Nanobody designs against a Sphingobacterium S24/S26 peptidase domain protein

The starting design is a nanobody directed at a Peptidase S24/S26A/S26B/S26C domain-containing protein from Sphingobacterium, possibly represented here by a single domain. All structures and binding effects described below are computed, and none is measured.

Target sequence: MLKLTTTPSKSNVKAKCHYFEAQGNSMNNGKIYNAITDGMVLQCSEVPKDEWSAKIPELIAFSCVFMMYDGDIILKSVYYVSQDCKTITLRSLNSNKKEYPDFEIELANVRTVYIVDKRVI

Starting nanobody: QVQLVEYGGGSVQAGGYLRLSCVASGSISDFAILGWYRQAPGKERELVASINYHDYTIYADSVKGRFTISRDNAKNTVYLQMNSLKPEDTAVYYCAAAYEGFRSDYYWGQGTQVTVSS

Predicted structure:
């Protein structure tokens, strides 16, 4: 689960930054190079909707934030994108598949897609 | 420090073939994504092909059916087989690697020139 933090407000730079605070342990695999721990702040970039068909398949293996029309905000690794680019299989970095199973989302239910650029330490 | 070194670039006539290789200084089995990008003069760097840790592959439409990405983890090497080359394939080709995680964490090689003459 994520909380939206303040977006930097001063910039007319093309790259807008959005900040999310991670909650829980689904993305905590205990590895220093990619674990996302509870409370960690993430700097993210929006994937513009008119670029989804070209860019969504390039997100495989990256941590992404999906803001759903139903109000859910999902932080997961992109595992698979369907050939027609209508569904995405998401996975948790935590290897406990019983607690954190893979699941699919439909892009039609997604309001906004962000790629995580880095962890903010 | 991960270093990536590209080999196999050169000049070839249209319709020809080349095989690029990229040797990593560390184990490539630790990377979630390995790929090839290219940049032609005056254009932005673009994805050519990538292969992830599950061997799922992505190809640019312009190279689909002509190019094949593969890897050999024992040799720490990623390959790009380029067949039926066209003058528009002329570019500097870059090897790229990323751990599972974050977009800012790509590692890049220095690039190798591929020139396709008509």
């Amino acid at each position: 689960m994520l909380k939206l933090t303040t977006t930097p407000s001063k910039s007319n730079v093309k790259a807008k930054c959005h900040y999310f605070e991670a909650q829980g342990n689904s993305m905590n695999n205990g590895k220093i190079y990619n674990a996302i721990t509870d409370g960690m702040v993430l700097q993210c970039s929006e994937v513009p909707k008119d670029e989804w068909s070209a860019k969504i398949p390039e997100l495989i293996a990256f941590s992404c934030v999906f803001m759903m029309y139903d109000g859910d905000i999902i932080l997961k690794s992109v595992y698979y994108v369907s050939q027609d680019c209508k569904t995405i299989t998401l996975r948790s970095l935590n290897s406990n598949k019983k607690e954190y199973p893979d699941f699919e989302i439909e892009l039609a239910n997604v309001r906004t897609v962000y790629i995580v650029d880095k962890r903010v330490i | 420090q991960v270093q990536l070194v590209e080999y196999g670039g050169g000049s070839v006539q249209a319709g020809g073939y080349l095989r690029l290789s990229c040797v990593a200084s560390g184990s490539i089995s630790d990377f979630a994504i390995l790929g090839w990008y290219r940049q032609a003069p005056g254009k932005e760097r673009e994805l050519v092909a990538s292969i992830n840790y599950h061997d799922y592959t992505i190809y640019a439409d312009s190279v689909k059916g002509r190019f094949t990405i593969s890897r050999d983890n024992a040799k720490n090497t990623v390959y790009l087989q380029m067949n039926s080359l066209k003058p528009e394939d002329t570019a500097v080709y870059y090897c790229a690697a990323a751990y599972e995680g974050f977009r800012s964490d790509y590692y890049w090689g220095q690039g190798t020139q591929v020139t396709v003459s008509s």

Numbering is sequential along each chain, not by an antibody scheme. CDR3 lies across the target's strands and a neighbouring loop. Its Glu100 forms a salt bridge with target Arg91, Gly101 pairs its backbone with target Ala61 and Ser63, and Phe102 sits among target Asn34, Ile36, Ser63, Val116, Lys118 and Arg119. Binder Arg103 and Ser104 make backbone hydrogen bonds with target Val116 and Asp117, respectively, while Ile33, Ala98 and Tyr106 gather around target Phe62. CDR2 reaches target Pro57, Tyr79, Tyr80 and Arg91, and framework Leu47 rests on target Glu58.

Every mutation is in the nanobody. Each design is built from, and compared with, the best one so far, called the parent.

1. Tyr56Arg with Glu100Pro is predicted to impair binding. In the parent, CDR2 Tyr56 packs against target Tyr80, while CDR3 Glu100 pairs with target Arg91, hydrogen-bonds to Ser77 and Asn34, and touches Ala61 and Leu93. Proline cannot supply the salt bridge, a plausible cost, but the variant has no reliable pose in which to check. The starting design remains the parent.

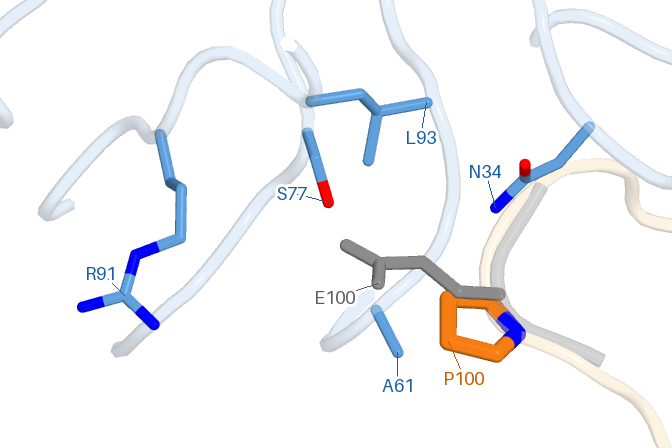
Glu100Pro near target Asn34, Ser77 and Arg91, with the old side chain gray, the new one orange and target residues blue, as in all the close-ups. These views use one predicted model apiece and draw its polar contacts as dashes; a bond that most other predictions lack is treated as absent in the text.

2. With Tyr53Gln and Phe102Lys, the nanobody is far less likely to bind, by the model. CDR2 Tyr53 had packed on and hydrogen-bonded to target Arg91. Lysine at 102 replaces a well-surrounded ring with a positive charge that, if the loop stayed put, would lie near target Lys118 and Arg119. Either change could explain why no convincing complex forms.

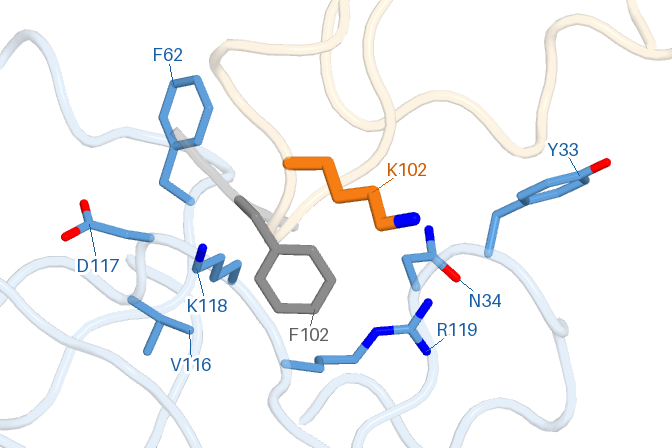
Phe102Lys with target Asn34, Val116, Lys118 and Arg119.

3. Ile33Val together with Arg103Phe is predicted to improve binding. The shorter Val33 in CDR1 keeps its contact with target Phe62 but loses Ala61. Position 103 gives up a salt bridge to target Asp117 and hydrogen bonds to Ser45 and Val116, and its new ring packs against Lys55, Glu58, Leu59, Phe62 and Ile115. Binder Glu100 also loses its bond to target Ser77, and Phe102 its contact with Lys118. Burying a largely nonpolar patch may outweigh these losses, although neither mutation is tested alone. This design becomes the parent.

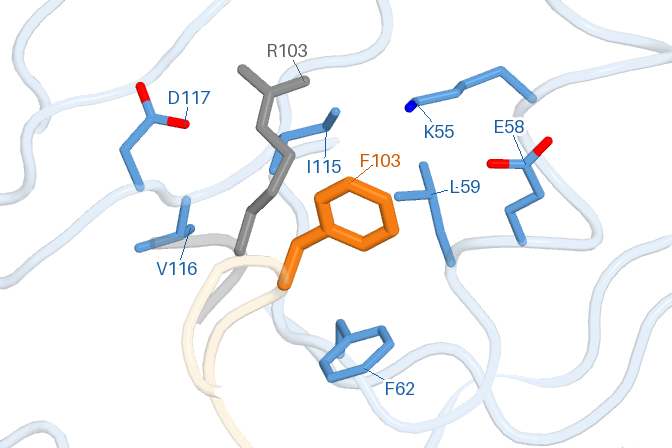
Arg103Phe among target Leu59, Phe62, Ile115 and Asp117.

4. Val33Tyr, Glu100Tyr and Ser104Lys are predicted to impair binding severely, and no dependable pose emerges. Tyrosine is much bulkier than the valine that fitted against target Phe62, and at 100 it removes the charge paired with target Arg91. Ser104 only grazed target Asp117, and offering that acid a lysine does not rescue the combination.

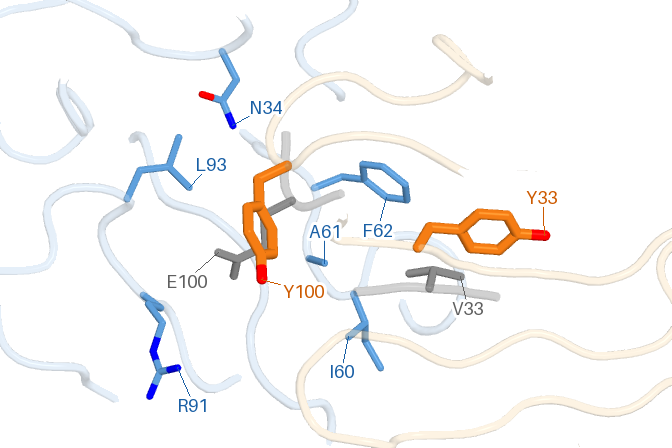
Glu100Tyr and Val33Tyr near target Phe62, Arg91 and Leu93.

5. The model makes the Tyr53Ile, Phe103Ile design less likely to bind. Tyr53, which in this parent lies against target Tyr79, becomes a residue with no stable target contact. Ile103 touches only target Phe62, leaving the rest of the ring's patch uncovered. Binder Glu100 regains its bond to target Ser77, but the net result suggests that nonpolar character is not enough without the reach of the rings.

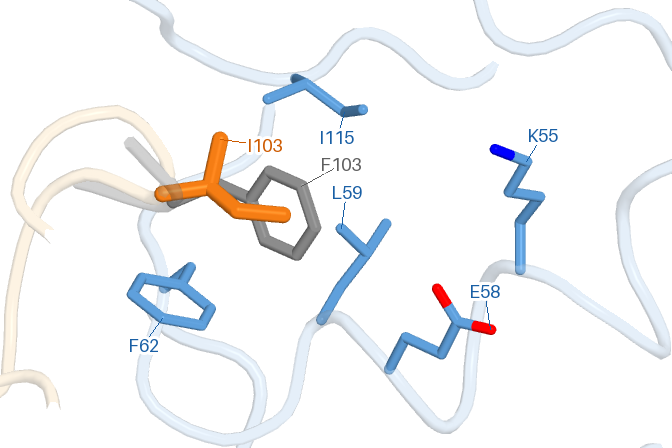
Phe103Ile beside target Lys55, Leu59, Phe62 and Ile115.

6. Tyr53Phe plus Gly101Tyr is predicted to impair binding greatly, leaving the docking uncertain. The first mutation removes only a hydroxyl from the ring against target Tyr79. The second puts a large side chain where glycine brings the CDR3 backbone close enough to bond with target Ala61 and Ser63. Crowding there seems the likelier cause.

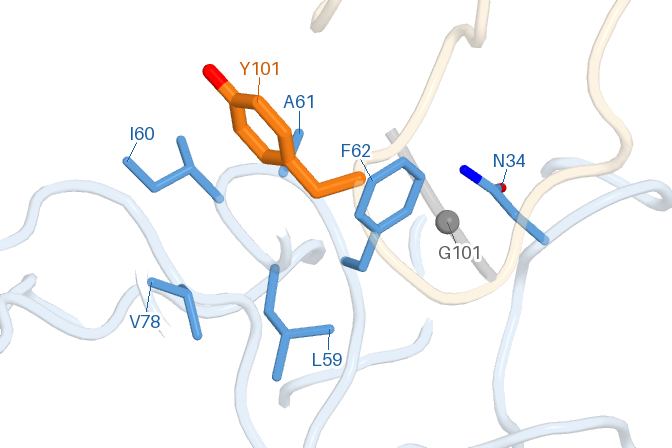
Gly101Tyr laid onto the parent's pose, near target Ile60, Ala61 and Phe62.

7. Val33Thr and Gly101Ser make the nanobody much less likely to bind, by the model, which cannot place it with confidence. Threonine keeps valine's shape but brings a hydroxyl to the nonpolar contact with target Phe62. Serine is small, yet the backbone pairing at 101 may need either the space or the backbone angles that glycine allows.

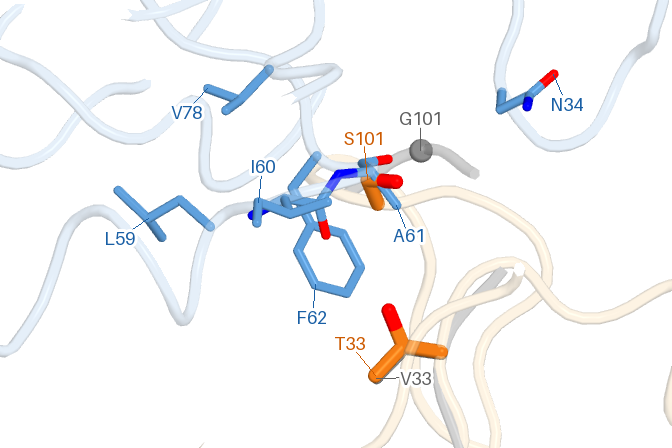
Gly101Ser and Val33Thr laid onto the parent's pose, beside target Ala61 and Phe62.

8. For Tyr99Gln with Phe102Tyr, the prediction is impaired binding. Binder position 99 in CDR3 loses its packing on target Tyr33 and now just brushes Phe62. Tyr102 keeps the contacts with target Asn34, Ile36, Val116 and Arg119, and adds Lys118 and a hydrogen bond to the Asn34 backbone. Since that ring appears well accommodated, the loss at 99 may be responsible, though burying a hydroxyl could also carry a cost.

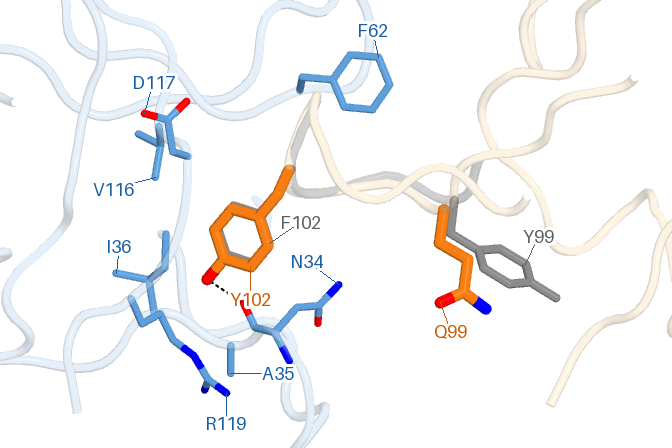
Phe102Tyr and Tyr99Gln with target Asn34, Ile36, Phe62 and Arg119.

9. Combining His54Val, Phe102Ile and Tyr106Val is predicted to impair binding sharply. In the parent, CDR2 His54 packs on target Tyr79 and bonds to its backbone, Phe102 fills the site by target Ile36 and Val116, and Tyr106 leans on target Phe62. All these rings become smaller branched side chains, which probably cover less surface, and no trustworthy pose remains.

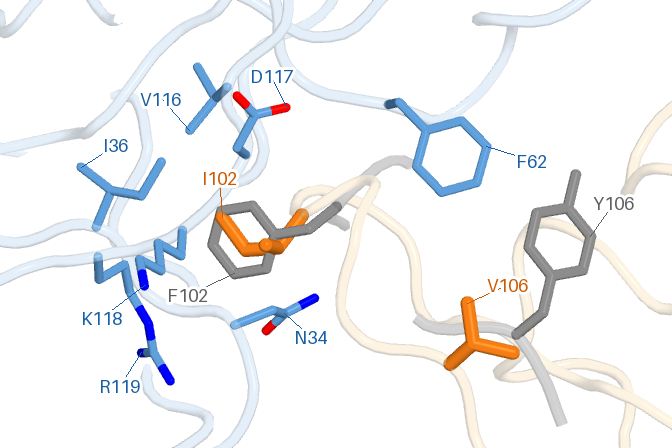
Phe102Ile and Tyr106Val near target Ile36, Phe62 and Val116.

10. The Gly101Pro, Phe102Leu design is far less likely to bind, by the model, and has no settled position on the target. Proline lacks a backbone NH and restricts the chain just where it pairs with target Ala61 and Ser63. Leucine stays nonpolar but may fill the site by target Ile36 and Val116 less well than a flat ring.

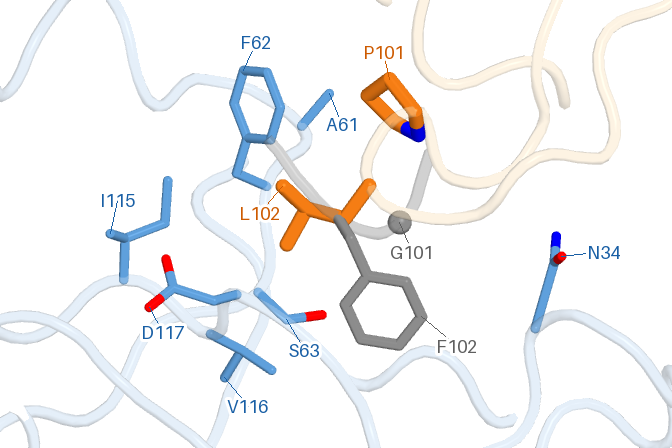
Phe102Leu and Gly101Pro with target Ala61, Ser63 and Val116.

11. Ala32Ser, His54Arg and Tyr106Met together are predicted to impair binding heavily. CDR1 Ala32 had only a marginal contact with target Ala61. The other mutations replace rings against target Tyr79 and Phe62 with flexible chains, which may pack less snugly. With no credible complex, the contacts cannot single out a cause.

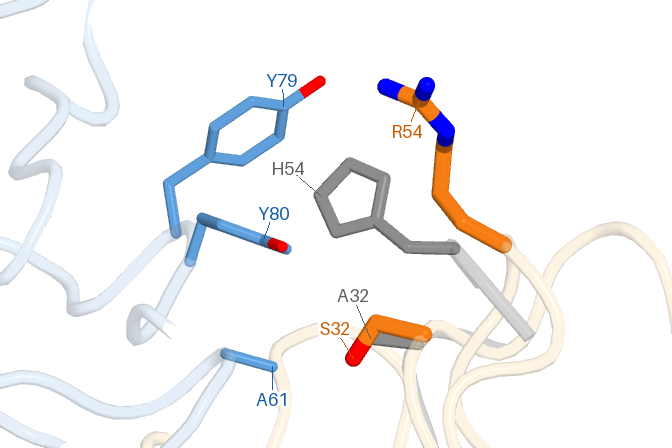
His54Arg and Ala32Ser laid onto the parent's pose, near target Ala61, Tyr79 and Tyr80.

12. Predicted binding is strongly impaired by His54Tyr, Glu100Met and Phe103Met, and the pose becomes unreliable. Tyrosine enlarges the ring beside target Tyr79. Methionine at 100 might still pack on target Leu93 but cannot form the salt bridge to Arg91, and at 103 it removes the broad aromatic face from target Leu59, Phe62 and Ile115.

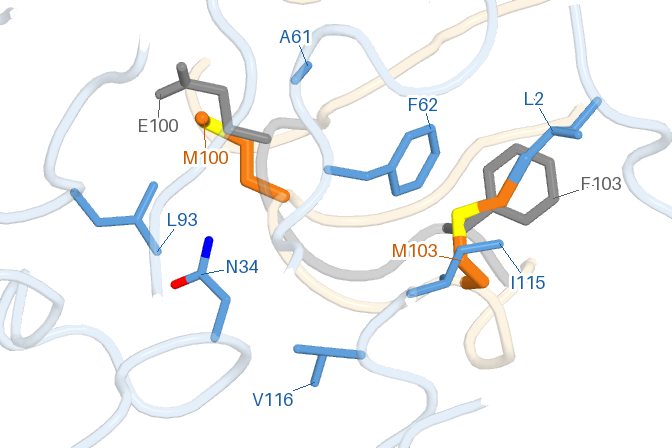
Phe103Met and Glu100Met with target Phe62, Leu93 and Ile115.

13. Glu100Lys with Tyr106Phe leaves the nanobody much less likely to bind, by the model. No well-defined complex is found. Phenylalanine preserves the ring that meets target Phe62, whereas lysine reverses the charge facing target Arg91. Repulsion in place of a salt bridge is the more natural explanation.

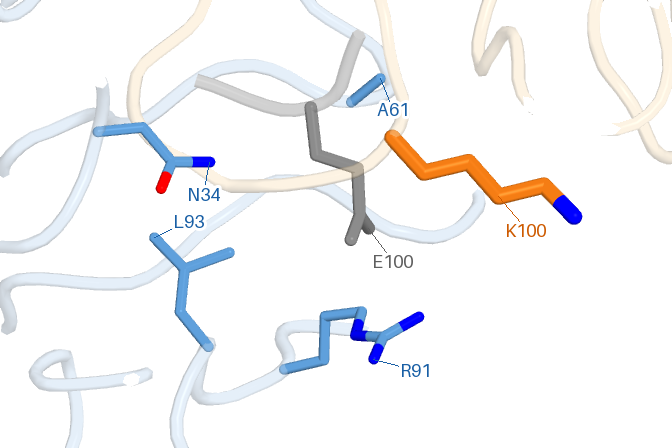
Glu100Lys laid onto the parent's pose, near target Asn34, Arg91 and Leu93.

14. Tyr56Arg, Glu100Pro and Ser104Gly are predicted to impair binding. Position 56 moves from target Ile60 to Pro57, and Gly104 makes no lasting contact. Pro100 keeps the backbone hydrogen bond to target Asn34 but loses Arg91 and Leu93. Binder Ala32 gains target Phe62, Gly101 gains a bond to Ser63, and Tyr53 trades Tyr79 for Ala61, while binder Ile58 and Tyr106 lose their packing. As in design 1, the missing salt bridge is a reasonable suspect.

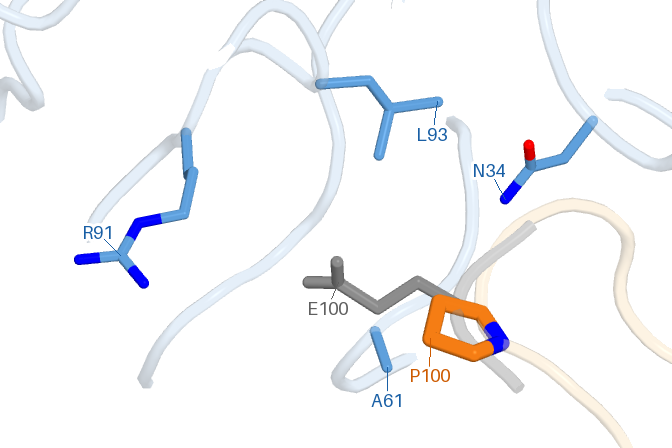
Glu100Pro beside target Asn34, Ala61, Arg91 and Leu93.

15. With Asn52Phe and Tyr106Phe, the nanobody is more likely to bind, by the model. CDR2 Asn52 scarcely reached target Ile60, whereas phenylalanine packs against it, matching a nonpolar side chain with a nonpolar face. Phe106 keeps the contact with target Phe62. The new packing is the visible gain, though the lost hydroxyl may contribute too. Tolerance of Phe106 here also points to Glu100Lys as the problem in design 13. This design is the new parent.

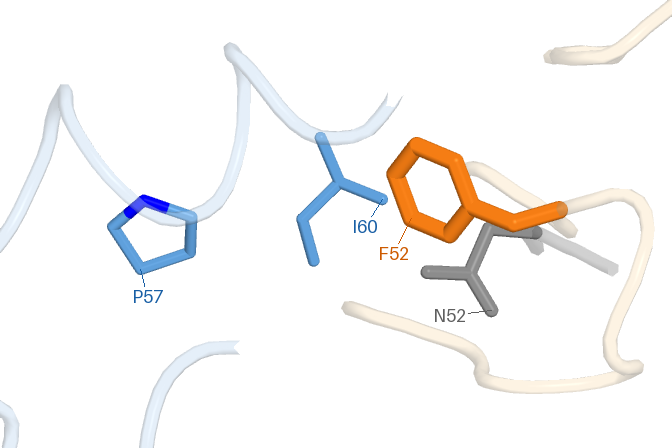
Asn52Phe next to target Pro57 and Ile60.

16. Tyr56Arg, Phe102Arg and Ser104Gly are predicted to improve binding. The pose shifts, and CDR3 residues change roles. Arg102 leaves the site Phe102 occupied, packs on target Phe62 and pairs its backbone with Ala61 and Ser63. Binder Phe103 takes over the vacated site by target Asn34, Ile36, Val116 and Arg119, so it still holds a ring. Position 104 exchanges a bond to the target Asp117 backbone for backbone pairing with Val116.

Elsewhere, position 56 moves from target Ile60 to Tyr80, binder Val33 moves from Phe62 to Ile60, and framework Tyr37 gains packing and a hydrogen bond with target Glu58. Binder His54 loses its packing and backbone bond at target Tyr79, though it still hydrogen-bonds to that residue. The gain probably belongs to the whole rearrangement, which may explain the contrast with Phe102Lys in design 2, where no Phe103 was available to fill in. These mutations are carried forward as the parent.

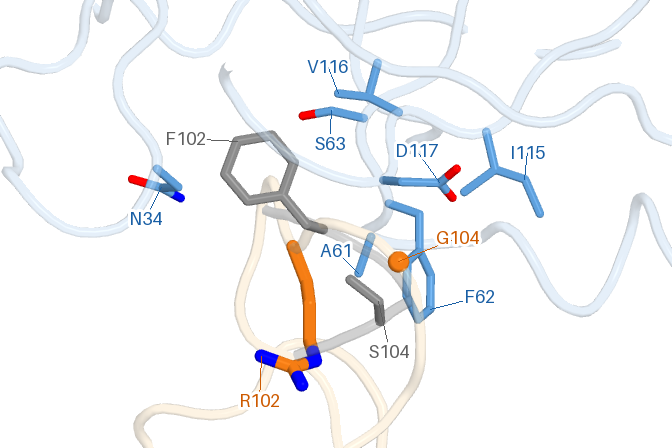
Phe102Arg and Ser104Gly with target Ala61, Phe62, Ser63 and Val116.

17. Gly101Ser with Gly104Leu is predicted to impair binding drastically. Both glycines hold the CDR3 backbone against the target, Gly101 at Ala61 and Ser63 and Gly104 at Val116. Added side chains could crowd these pairings or disfavor the loop's shape, and the model finds no secure pose.

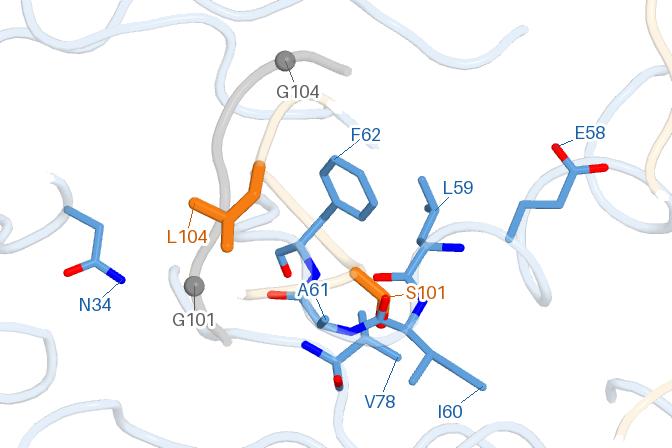
Gly101Ser and Gly104Leu laid onto the parent's pose, near target Glu58, Ala61 and Phe62.

18. Phe52Leu, Tyr99His and Arg102Pro make binding far less likely, by the model, with no reliable docking. Leucine replaces a ring that now spans target Ile60 and Tyr80, while Tyr99 had only a faint contact with target Ala61. Proline removes the backbone NH at 102 and plausibly breaks the pairing with target Ala61 and Ser63.

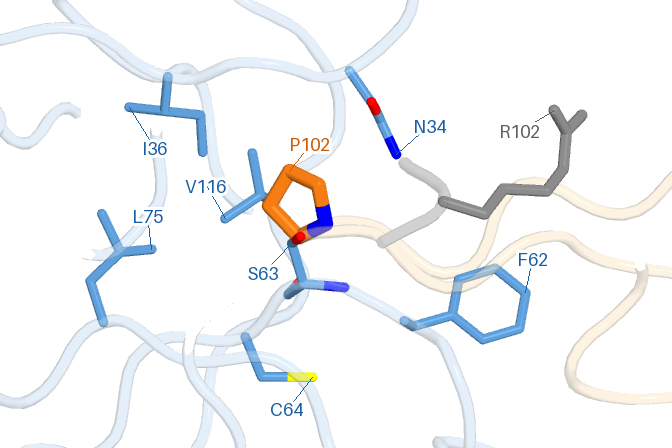
Arg102Pro laid onto the parent's pose, near target Phe62, Ser63 and Val116.

Design 16 is the best overall. It carries Ile33Val, Asn52Phe, Tyr56Arg, Phe102Arg, Arg103Phe, Ser104Gly and Tyr106Phe, has a confidently modelled interface, and is predicted to be far more likely to bind than the starting design.

Final nanobody: QVQLVEYGGGSVQAGGYLRLSCVASGSISDFAVLGWYRQAPGKERELVASIFYHDRTIYADSVKGRFTISRDNAKNTVYLQMNSLKPEDTAVYYCAAAYEGRFGDFYWGQGTQVTVSS

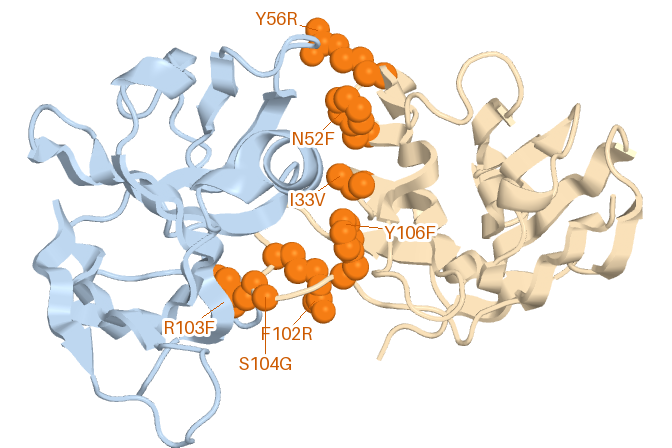
The whole final complex, with the target pale blue, the binder pale orange and the side chains that differ from the start as orange spheres.

For this target, the predictions favor a CDR3 whose backbone bonds to target Ala61, Ser63 and Val116, with glycine at binder position 101 and, in the final pose, at 104. They favor glutamate at binder position 100, opposite target Arg91, and a phenylalanine in the site lined by target Asn34, Ile36, Val116 and Arg119, supplied from either 102 or 103 depending on how the loop lies. Around this core, the preferred design covers target Phe62 with binder Ala98, Arg102 and Phe106, and target Ile60 with a compact Val33 and the rings of Phe52 and Tyr53. Binder Tyr53, His54 and Arg56 meet target Tyr79 and Tyr80, and framework Tyr37 and Leu47 meet target Glu58.

The predictions argue against any of the tested side chains at binder position 101, proline where the backbone pairs with the target, loss or reversal of the charge at 100, and smaller aliphatic replacements for the interface rings unless another ring takes their place. Every design changes several residues at once, so these preferences are inferences from combinations.